# Nanobody substitutions at the surface of a bacterial JAB domain-containing protein

The target is a bacterial JAB domain-containing protein: MFIISENIYEQLIQDGKKALPREAVGLIFGRKEGTSEITESYVAAENISSSQSSFEFDKKFFETAIASAGSSLIALFHTHPNDLPIPSRKDIDGIGDWTHLKHLILSFYGEPKLKVWGIFNSQIVPEPWRIAK

The starting nanobody, numbered sequentially along its chain, is: DVQLVESGGGSVQAGGSLRLSCAASGRTSSIAVMAWFRQAPGKEREFVVAIIRVSGGTSYADSVKGRFTISVDNAKDTVYLQMNSLKPEDTAVYYCAAGTKISVREKEFDYWGLGTQVTVSS

Backbone model:
């Protein structure tokens, strides 16, 4: 179960809207309690991609953020301005061996819709999630 | 609003060390990244190093990697830059910068200090 605080959910919506028509991207920090993951903070990242239908950020900064955060980095976030909240082939391929991280995708196709995914061996698995309070 | 105040600049001989500090004050809760940039006379301001406050993740310019170390004290909203093995080409005004998102590009930093001079003589 992936548990998102109301404050962080609002930050994701606001960052996603501010980035339109481009994709927003960021890191989600939190903790694990049993089989649940609980969000504690969200940090936006600059999307350096020239395309409105993709995201990219400084890979070295990303890699050091993962290495220094250890288990406190629990998820990656990005938006789909005009597509469903389902990982694309690029999203799946871009993960590499980061199979321990969840992937939050917020779609603005219609009403905003968030989904949470695990990605293993190029396969996507839906993760149950809820907003806390 | 956020204010950034640098300190610790000065003059040293090549091979020496300096430690810069940057204290942030004001509405600092939104600050995600703190960074150092520098500007040598007649050159454009360039990225030196950045740190993600919550995780300690860093990015260093290639020219300073292995010689400079950034750290953050989140209780004091202060970042430090330890500069070792200084070279004459490190001579510049060093600026502290802060932003709300992870970036190494100058345009993505919303708040800037006034700078502190570092001079490295041969």
């Amino acid at each position: 179960m992936f548990i998102i605080s109301e404050n962080i959910y609002e930050q994701l919506i606001q960052d996603g809207k501010k980035a339109l028509p481009r994709e927003a991207v960021g890191l989600i920090f939190g903790r694990k309690e049993g089989t649940s993951e609980i969000t504690e903070s969200y940090v936006a990242a600059e999307n350096i991609s020239s395309s409105q239908s993709s995201f990219e950020f400084d890979k070295k900064f990303f890699e050091t953020a993962i290495a220094s955060a250890g288990s406190s980095l629990i998820a990656l976030f990005h938006t789909h301005p005009n597509d469903l909240p389902i990982p694309s082939r690029k999203d799946i391929d871009g993960i590499g061996d980061w199979t321990h991280l969840k992937h939050l995708i917020l779609s603005f196709y219609g009403e905003p819709k968030l989904k949470v995914w695990g990605i293993f061996n190029s396969q996507i698995v839906p993760e149950p999630w809820r907003i806390a309070k | 609003d956020v204010q950034l105040v640098e300190s610790g600049g000065g003059s040293v001989q090549a091979g020496g060390s300096l430690r810069l500090s940057c204290a942030a004050s004001g509405r600092t809760s939104s600050i995600a990244v703190m960074a150092w940039f520098r500007q040598a006379p007649g050159k454009e301001r360039e990225f030196v190093v950045a740190i993600i406050r919550v995780s300690g993740g860093t990015s260093y310019a290639d020219s300073v990697k292995g010689r400079f170390t950034i750290s953050v004290d989140n209780a004091k909203d202060t970042v430090y830059l330890q500069m070792n093995s200084l070279k004459p080409e490190d001579t510049a005004v060093y600026y502290c910068a802060a932003g709300t998102k992870i970036s190494v590009r100058e345009k993505e930093f919303d708040y800037w200090g006034l700078g502190t001079q570092v001079t490295v003589s041969s």

All structures and binding effects described here are inferred by computation, not observed experimentally.

## 1. Ser55Ala + Arg105Lys

Binder Ser55, in CDR2, rests against target Phe29 and Ala69, while Arg105, in CDR3, forms a salt bridge with target Glu46. Ser55Ala + Arg105Lys is probably a neutral change. Both replacements keep those contacts, and binder Ala32 gains one with target Val43. Conserving small size and positive charge appears sufficient, and the parent sequence stays.

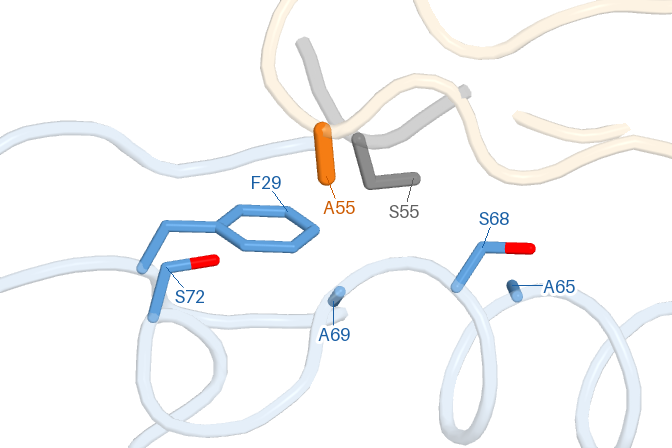
Ser55Ala near target Phe29 and Ala69, with the old side chain gray, the new one orange and target residues blue. In every panel, a dashed line is a polar contact in that particular model; the description keeps to bonds found in a majority of the models.

## 2. Ser55Ala + Arg105Trp

The same binder serine again becomes alanine, while the arginine paired with target Glu46 becomes tryptophan. In silico, this candidate should lower affinity, and it is not kept. No reliable complex emerges. Only position 105 differs from candidate 1, which implicates tryptophan, plausibly because it is bulky and cannot form the salt bridge.

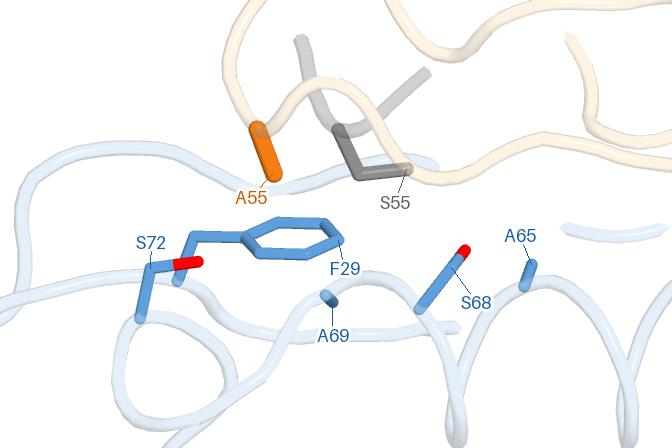
Ser55Ala beside target Phe29, Ala69 and Ser72.

## 3. Ser55Asp + Gly57Ala + Thr58Ser + Ile102Leu

In CDR2, Ser55 meets target Phe29 and Ala69, Gly57 grazes the target helix around Ala65, and Thr58 hydrogen-bonds through its backbone to target Thr64. In CDR3, Ile102 contacts target Leu27, Val43, Ala45 and Phe61 and pairs with the backbone of Ala44 and Glu46.

Versus the parent sequence, this candidate is predicted to bind better, and it becomes the new parent. Asp55 adds hydrogen bonds to target Ser72 and the Gly70 backbone, Ala57 reaches target Ala69, and the backbone bond from position 58 moves to target Ser68. Leu102 keeps the backbone pairing, trading target Leu27 and Val43 for Phe62. Binder Ala32 and Phe47 now touch target Val43 and Phe61 respectively, while binder Ile52 shifts from target Phe61 to Phe29. The added hydrogen bonds may help, but no substitution is isolated.

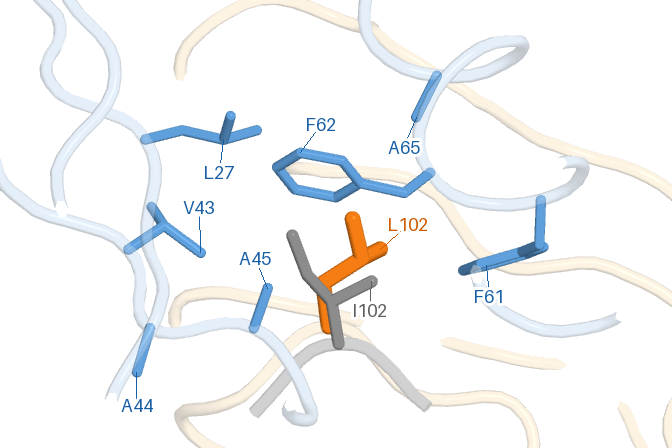
Ile102Leu among target Leu27, Val43, Ala45, Phe61 and Phe62.

## 4. Val54Phe + Thr100Val + Ser103His + Val104Ile

Binder Val54 touches target Phe29, Thr100 skims target Val43 and Ala44, Ser103 hydrogen-bonds to target Glu46, and Val104 meets target Phe61. Swapped into the parent sequence, these substitutions are expected to impair binding severely and are discarded. The placement becomes uncertain. Crowding by Phe54 or loss of the Ser103 hydroxyl could be responsible.

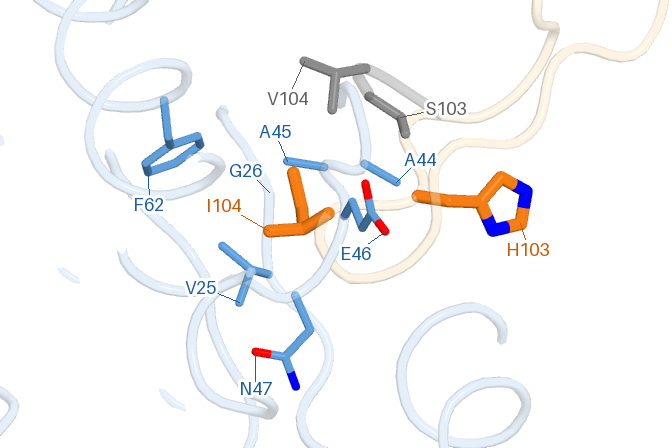
Val104Ile and Ser103His, overlaid on the parent pose, near target Ala45, Glu46 and Phe62.

## 5. Ala32Leu + Val104Tyr

Ala32, in CDR1, lies against target Val43, and binder Val104 against target Phe61. The modelled interaction suffers greatly with Ala32Leu + Val104Tyr, so the parent stands. Both side chains grow, but without a dependable structure neither can be singled out.

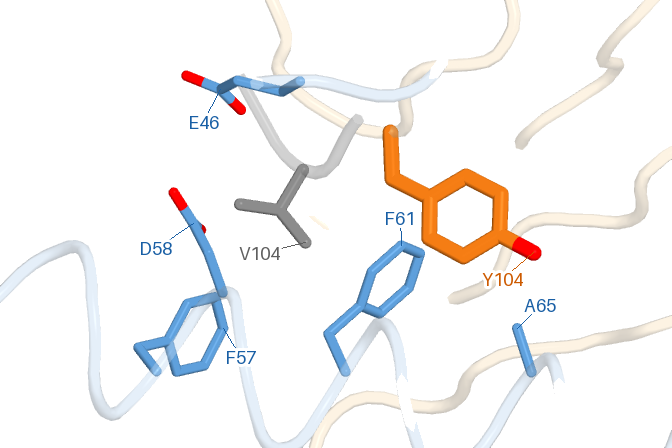
Val104Tyr, overlaid on the parent pose, near target Phe57, Asp58 and Phe61.

## 6. Ala57Ile + Ser58Lys + Ser59Arg + Lys101Pro

Binder Ala57 and Ser58 meet target Ala69 and Ser68. Ser59 hydrogen-bonds to the target Phe61 backbone and touches Thr64 and Ala65, while binder Lys101 lies along target Ala44 to Glu46. Placed in the parent sequence, this set shifts predicted binding very unfavorably and is dropped. No clear binding mode remains. Larger CDR2 residues may not fit against the target helix, and proline may distort the neighboring backbone pairing.

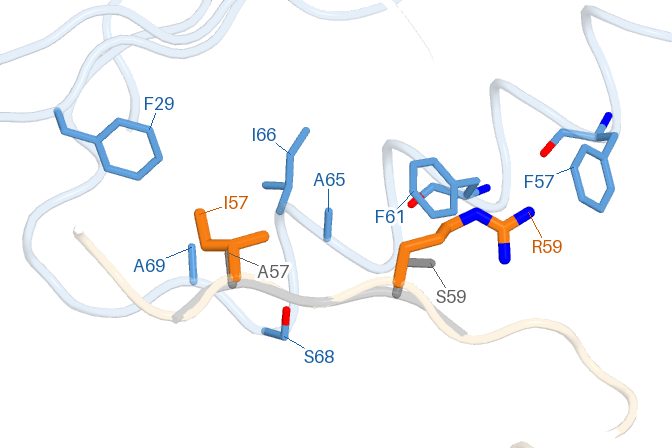
Ser59Arg and Ala57Ile, overlaid on the parent pose, near target Phe61, Ala65 and Ala69.

## 7. Gly56Ser + Val104Tyr

Gly56, in CDR2, has no persistent target contact, whereas binder Val104 touches target Phe61. Gly56Ser + Val104Tyr is probably a much worse binder and is not retained. Its position on the target is unresolved, so contacts offer no explanation. Glycine may permit a loop conformation that serine disfavors.

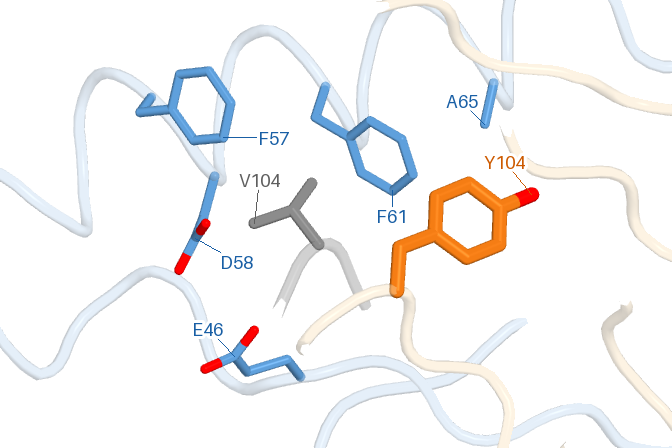
Val104Tyr, superimposed on the parent pose, beside target Asp58 and Phe61.

## 8. Asp55Phe + Ser58Met

Binder Asp55 hydrogen-bonds to target Gly70 and Ser72, and the Ser58 backbone to target Ser68. In silico, this pair should lower affinity sharply, leaving the parent unchanged. The complex is poorly defined. Phenylalanine cannot reproduce the aspartate's side-chain bonds, and both replacements may be too bulky here.

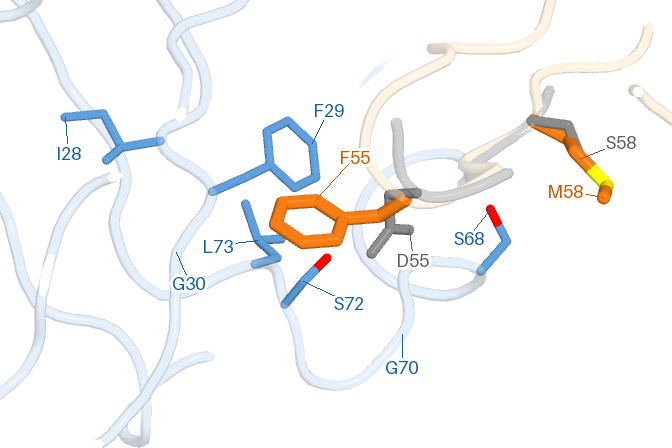
Asp55Phe and Ser58Met, overlaid on the parent pose, near target Phe29, Ser68, Gly70 and Ser72.

## 9. Ser58Thr + Ser59Trp

Binder Ser58 and Ser59 hydrogen-bond to the target helix at Ser68 and Phe61. Versus the parent sequence, this candidate is predicted to bind far worse and is set aside. No credible pose results. Since the starting nanobody accommodates Thr58, the likelier cause is tryptophan crowding a close approach to the helix.

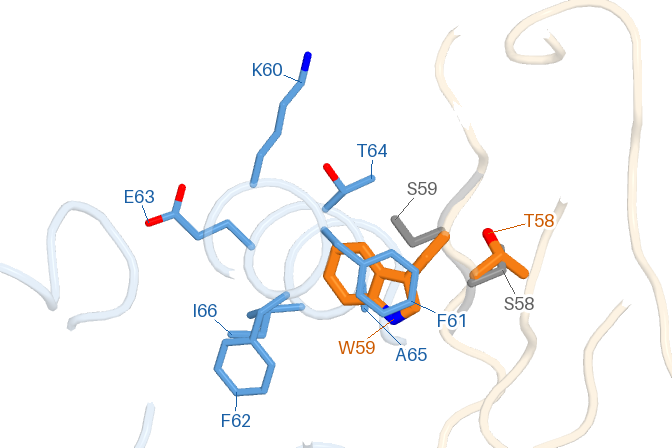
Ser59Trp and Ser58Thr, overlaid on the parent pose, near target Phe61, Thr64 and Ala65.

## 10. Asp55Asn + Ala57Leu + Thr100Val + Ser103Arg

Binder Asp55 and Ala57 adjoin target Ala69, with Asp55 also bonding to Gly70 and Ser72. Binder Thr100 brushes target Val43 and Ala44, and Ser103 bonds to target Glu46. Swapped in together, these substitutions are expected to impair binding greatly and are not adopted. The docking is unreliable. Arginine could in principle pair with target Glu46, but its length, or that of Leu57, may be hard to accommodate.

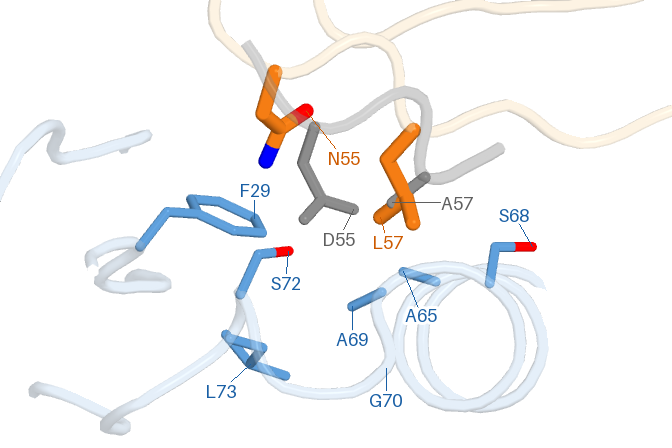
Asp55Asn and Ala57Leu near target Phe29, Ala69, Gly70 and Ser72.

## 11. Asp55Leu + Ser103Glu

Binder Asp55 hydrogen-bonds to the target loop at Gly70 and Ser72, and Ser103 to target Glu46. The modelled interaction suffers heavily in this candidate, and the parent is retained. No trustworthy arrangement appears. Leucine lacks a polar side chain, and Glu103 would probably repel target Glu46.

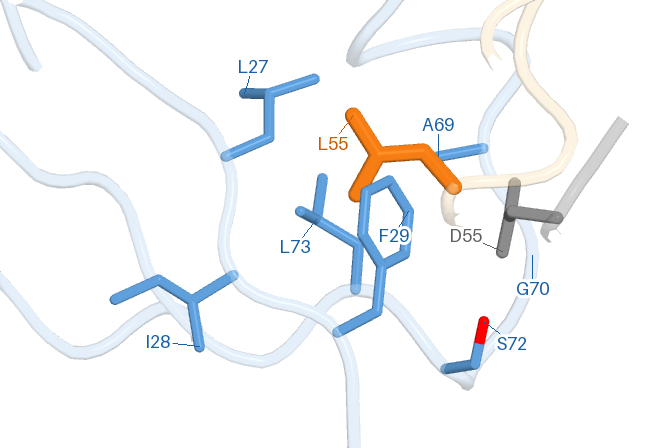
Asp55Leu, overlaid on the parent pose, near target Phe29, Gly70 and Ser72.

## 12. Ala32Ser + Asp55Gln + Leu102Tyr + Ser103Ile

Binder Ala32 touches target Val43, and Asp55 bonds to target Gly70 and Ser72. Binder Leu102 sits against target Ala45, Phe61 and Phe62, and Ser103 bonds to target Glu46. Placed in the parent sequence, this combination shifts predicted binding steeply downward and is rejected. Its orientation is undetermined. Tyr102 may overfill a hydrophobic site, and Ile103 has no hydroxyl to offer.

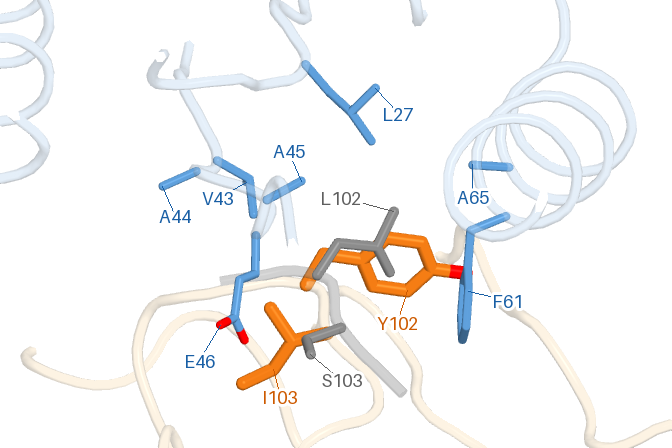
Leu102Tyr and Ser103Ile near target Leu27, Ala45, Glu46 and Phe61.

## 13. Val54Tyr + Arg105Lys

Binder Val54 contacts target Phe29, and Arg105 pairs with target Glu46. Val54Tyr + Arg105Lys is probably a far worse binder, so it is not carried forward. The model finds no convincing complex. Lys105 was tolerated in candidate 1, albeit in another background, so suspicion falls on Tyr54, echoing the aromatic ring in candidate 4.

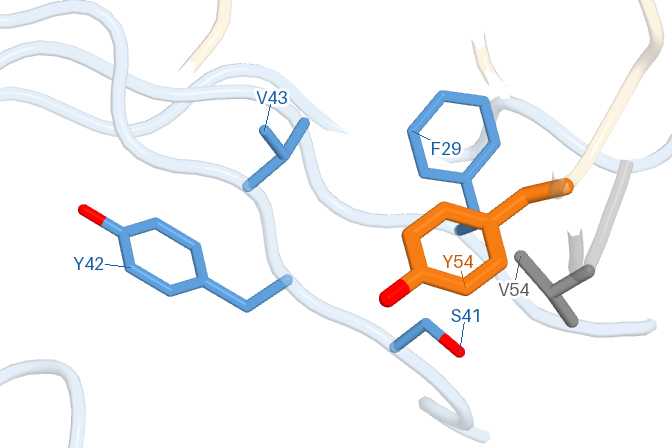
Val54Tyr near target Phe29, Ser41 and Val43.

## 14. Val104Tyr + Glu106Pro

In CDR3, Val104 touches target Phe61, while Glu106 makes no lasting target contact. In silico, this pair should raise affinity substantially, and it becomes the parent sequence. Tyr104 extends across target Phe57, Asp58 and Phe61 and hydrogen-bonds to Asp58, suiting a patch that is both aromatic and polar. Pro106 has no steady contact either.

The same tyrosine accompanied large predicted losses in candidates 5 and 7. Either its partners there were harmful, or Pro106 enables it, perhaps by stiffening CDR3 or removing a negative charge. Neither substitution is tested alone.

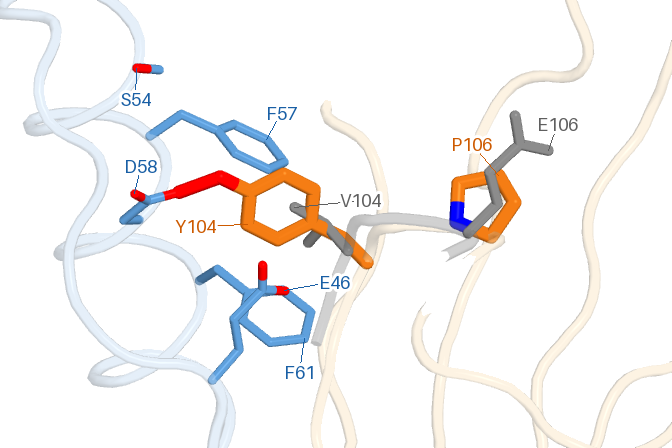
Val104Tyr and Glu106Pro near target Phe57, Asp58 and Phe61.

## 15. Ala57Val + Ser58Asn + Leu102Phe + Tyr104Arg

Binder Ala57 and Ser58 meet target Ala69 and Ser68, Leu102 lies against target Ala45 and Phe61, and Tyr104 covers target Phe57, Asp58 and Phe61. Versus the parent sequence, this candidate is predicted to bind much worse and is discarded.

Val57 adds target Phe29 and Ala65, Asn58 keeps its backbone bond, and Phe102 trades target Ala45 for Leu27 and Ala65. Arg104 forms a salt bridge with target Asp58 but loses Phe57. Binder Val54 leaves target Phe29, and Asp55 loses target Ala69 and its bond to Gly70. The added bulk may displace CDR2, outweighing the new contacts.

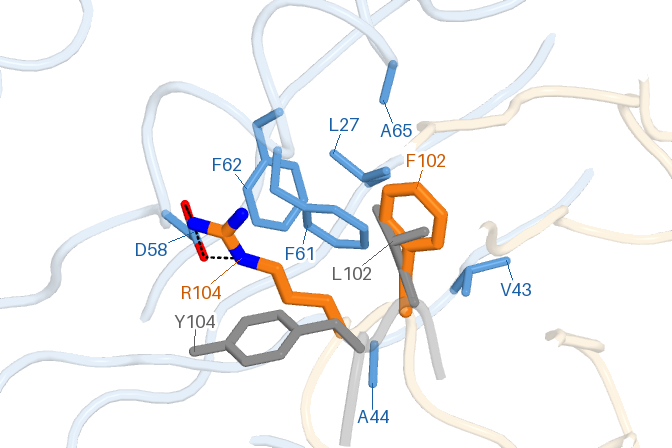
Leu102Phe and Tyr104Arg near target Leu27, Asp58, Phe61 and Ala65.

## 16. Val54Ile + Tyr104Thr

Binder Val54 touches target Phe29, while Tyr104 spans target Phe57 and Phe61 and bonds to Asp58. Swapped into the parent sequence, these substitutions are expected to impair binding strongly and are not kept. Ile54 preserves its contact and binder Ser59 gains target Ala65, but Thr104 reaches only target Phe61. Losing the ring's coverage and hydrogen bond is the likeliest explanation.

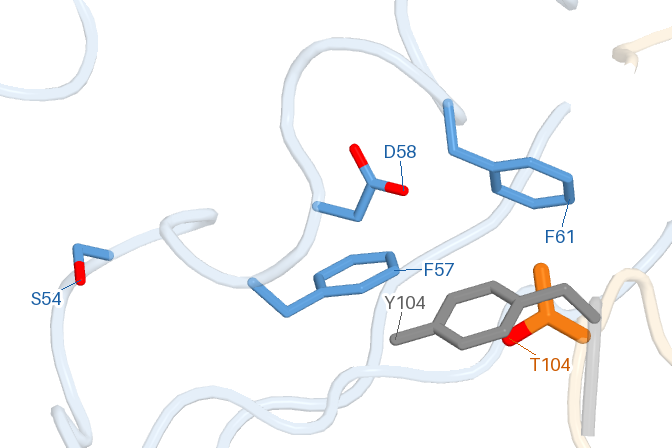
Tyr104Thr near target Phe57, Asp58 and Phe61.

## The resulting design and the target's preferences

Candidate 14 is the best overall, carrying Ser55Asp + Gly57Ala + Thr58Ser + Ile102Leu + Val104Tyr + Glu106Pro. It is predicted to bind far better than the starting nanobody, although its modelled interface is only moderately certain.

Its sequence is: DVQLVESGGGSVQAGGSLRLSCAASGRTSSIAVMAWFRQAPGKEREFVVAIIRVDGASSYADSVKGRFTISVDNAKDTVYLQMNSLKPEDTAVYYCAAGTKLSYRPKEFDYWGLGTQVTVSS

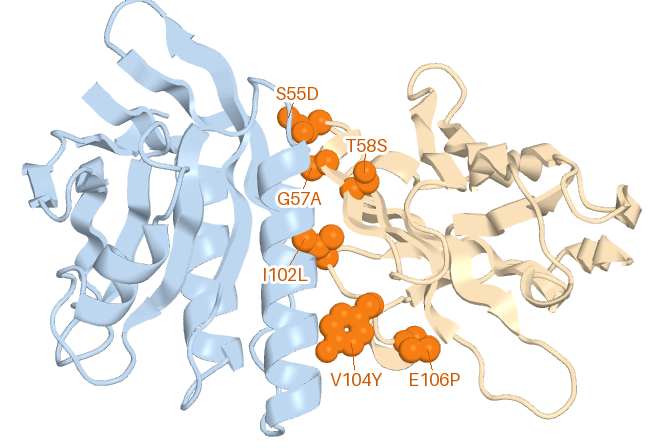
The final complex, with the target pale blue, the binder pale orange and side chains that differ from the start as orange spheres.

In CDR3, the predictions favor an aliphatic residue at 102, with its backbone paired to target Ala44 and Glu46 and its side chain against Phe61. They favor Tyr104, together with Pro106, for the target patch of Phe57, Asp58 and Phe61. Target Glu46 appears best served by a small hydrogen-bonding residue at binder position 103 and a positive charge at 105.

In CDR2, they favor a modest hydrophobic residue at 54 against target Phe29, Asp55 bonding to target Gly70 and Ser72, and small residues at 56 to 59 beside the target helix. Although most evidence comes from combined substitutions, it argues against aromatic rings at binder positions 54, 55, 59, 102 and 105, larger or acidic residues at 103, and exchanging Tyr104 for a shorter or charged side chain.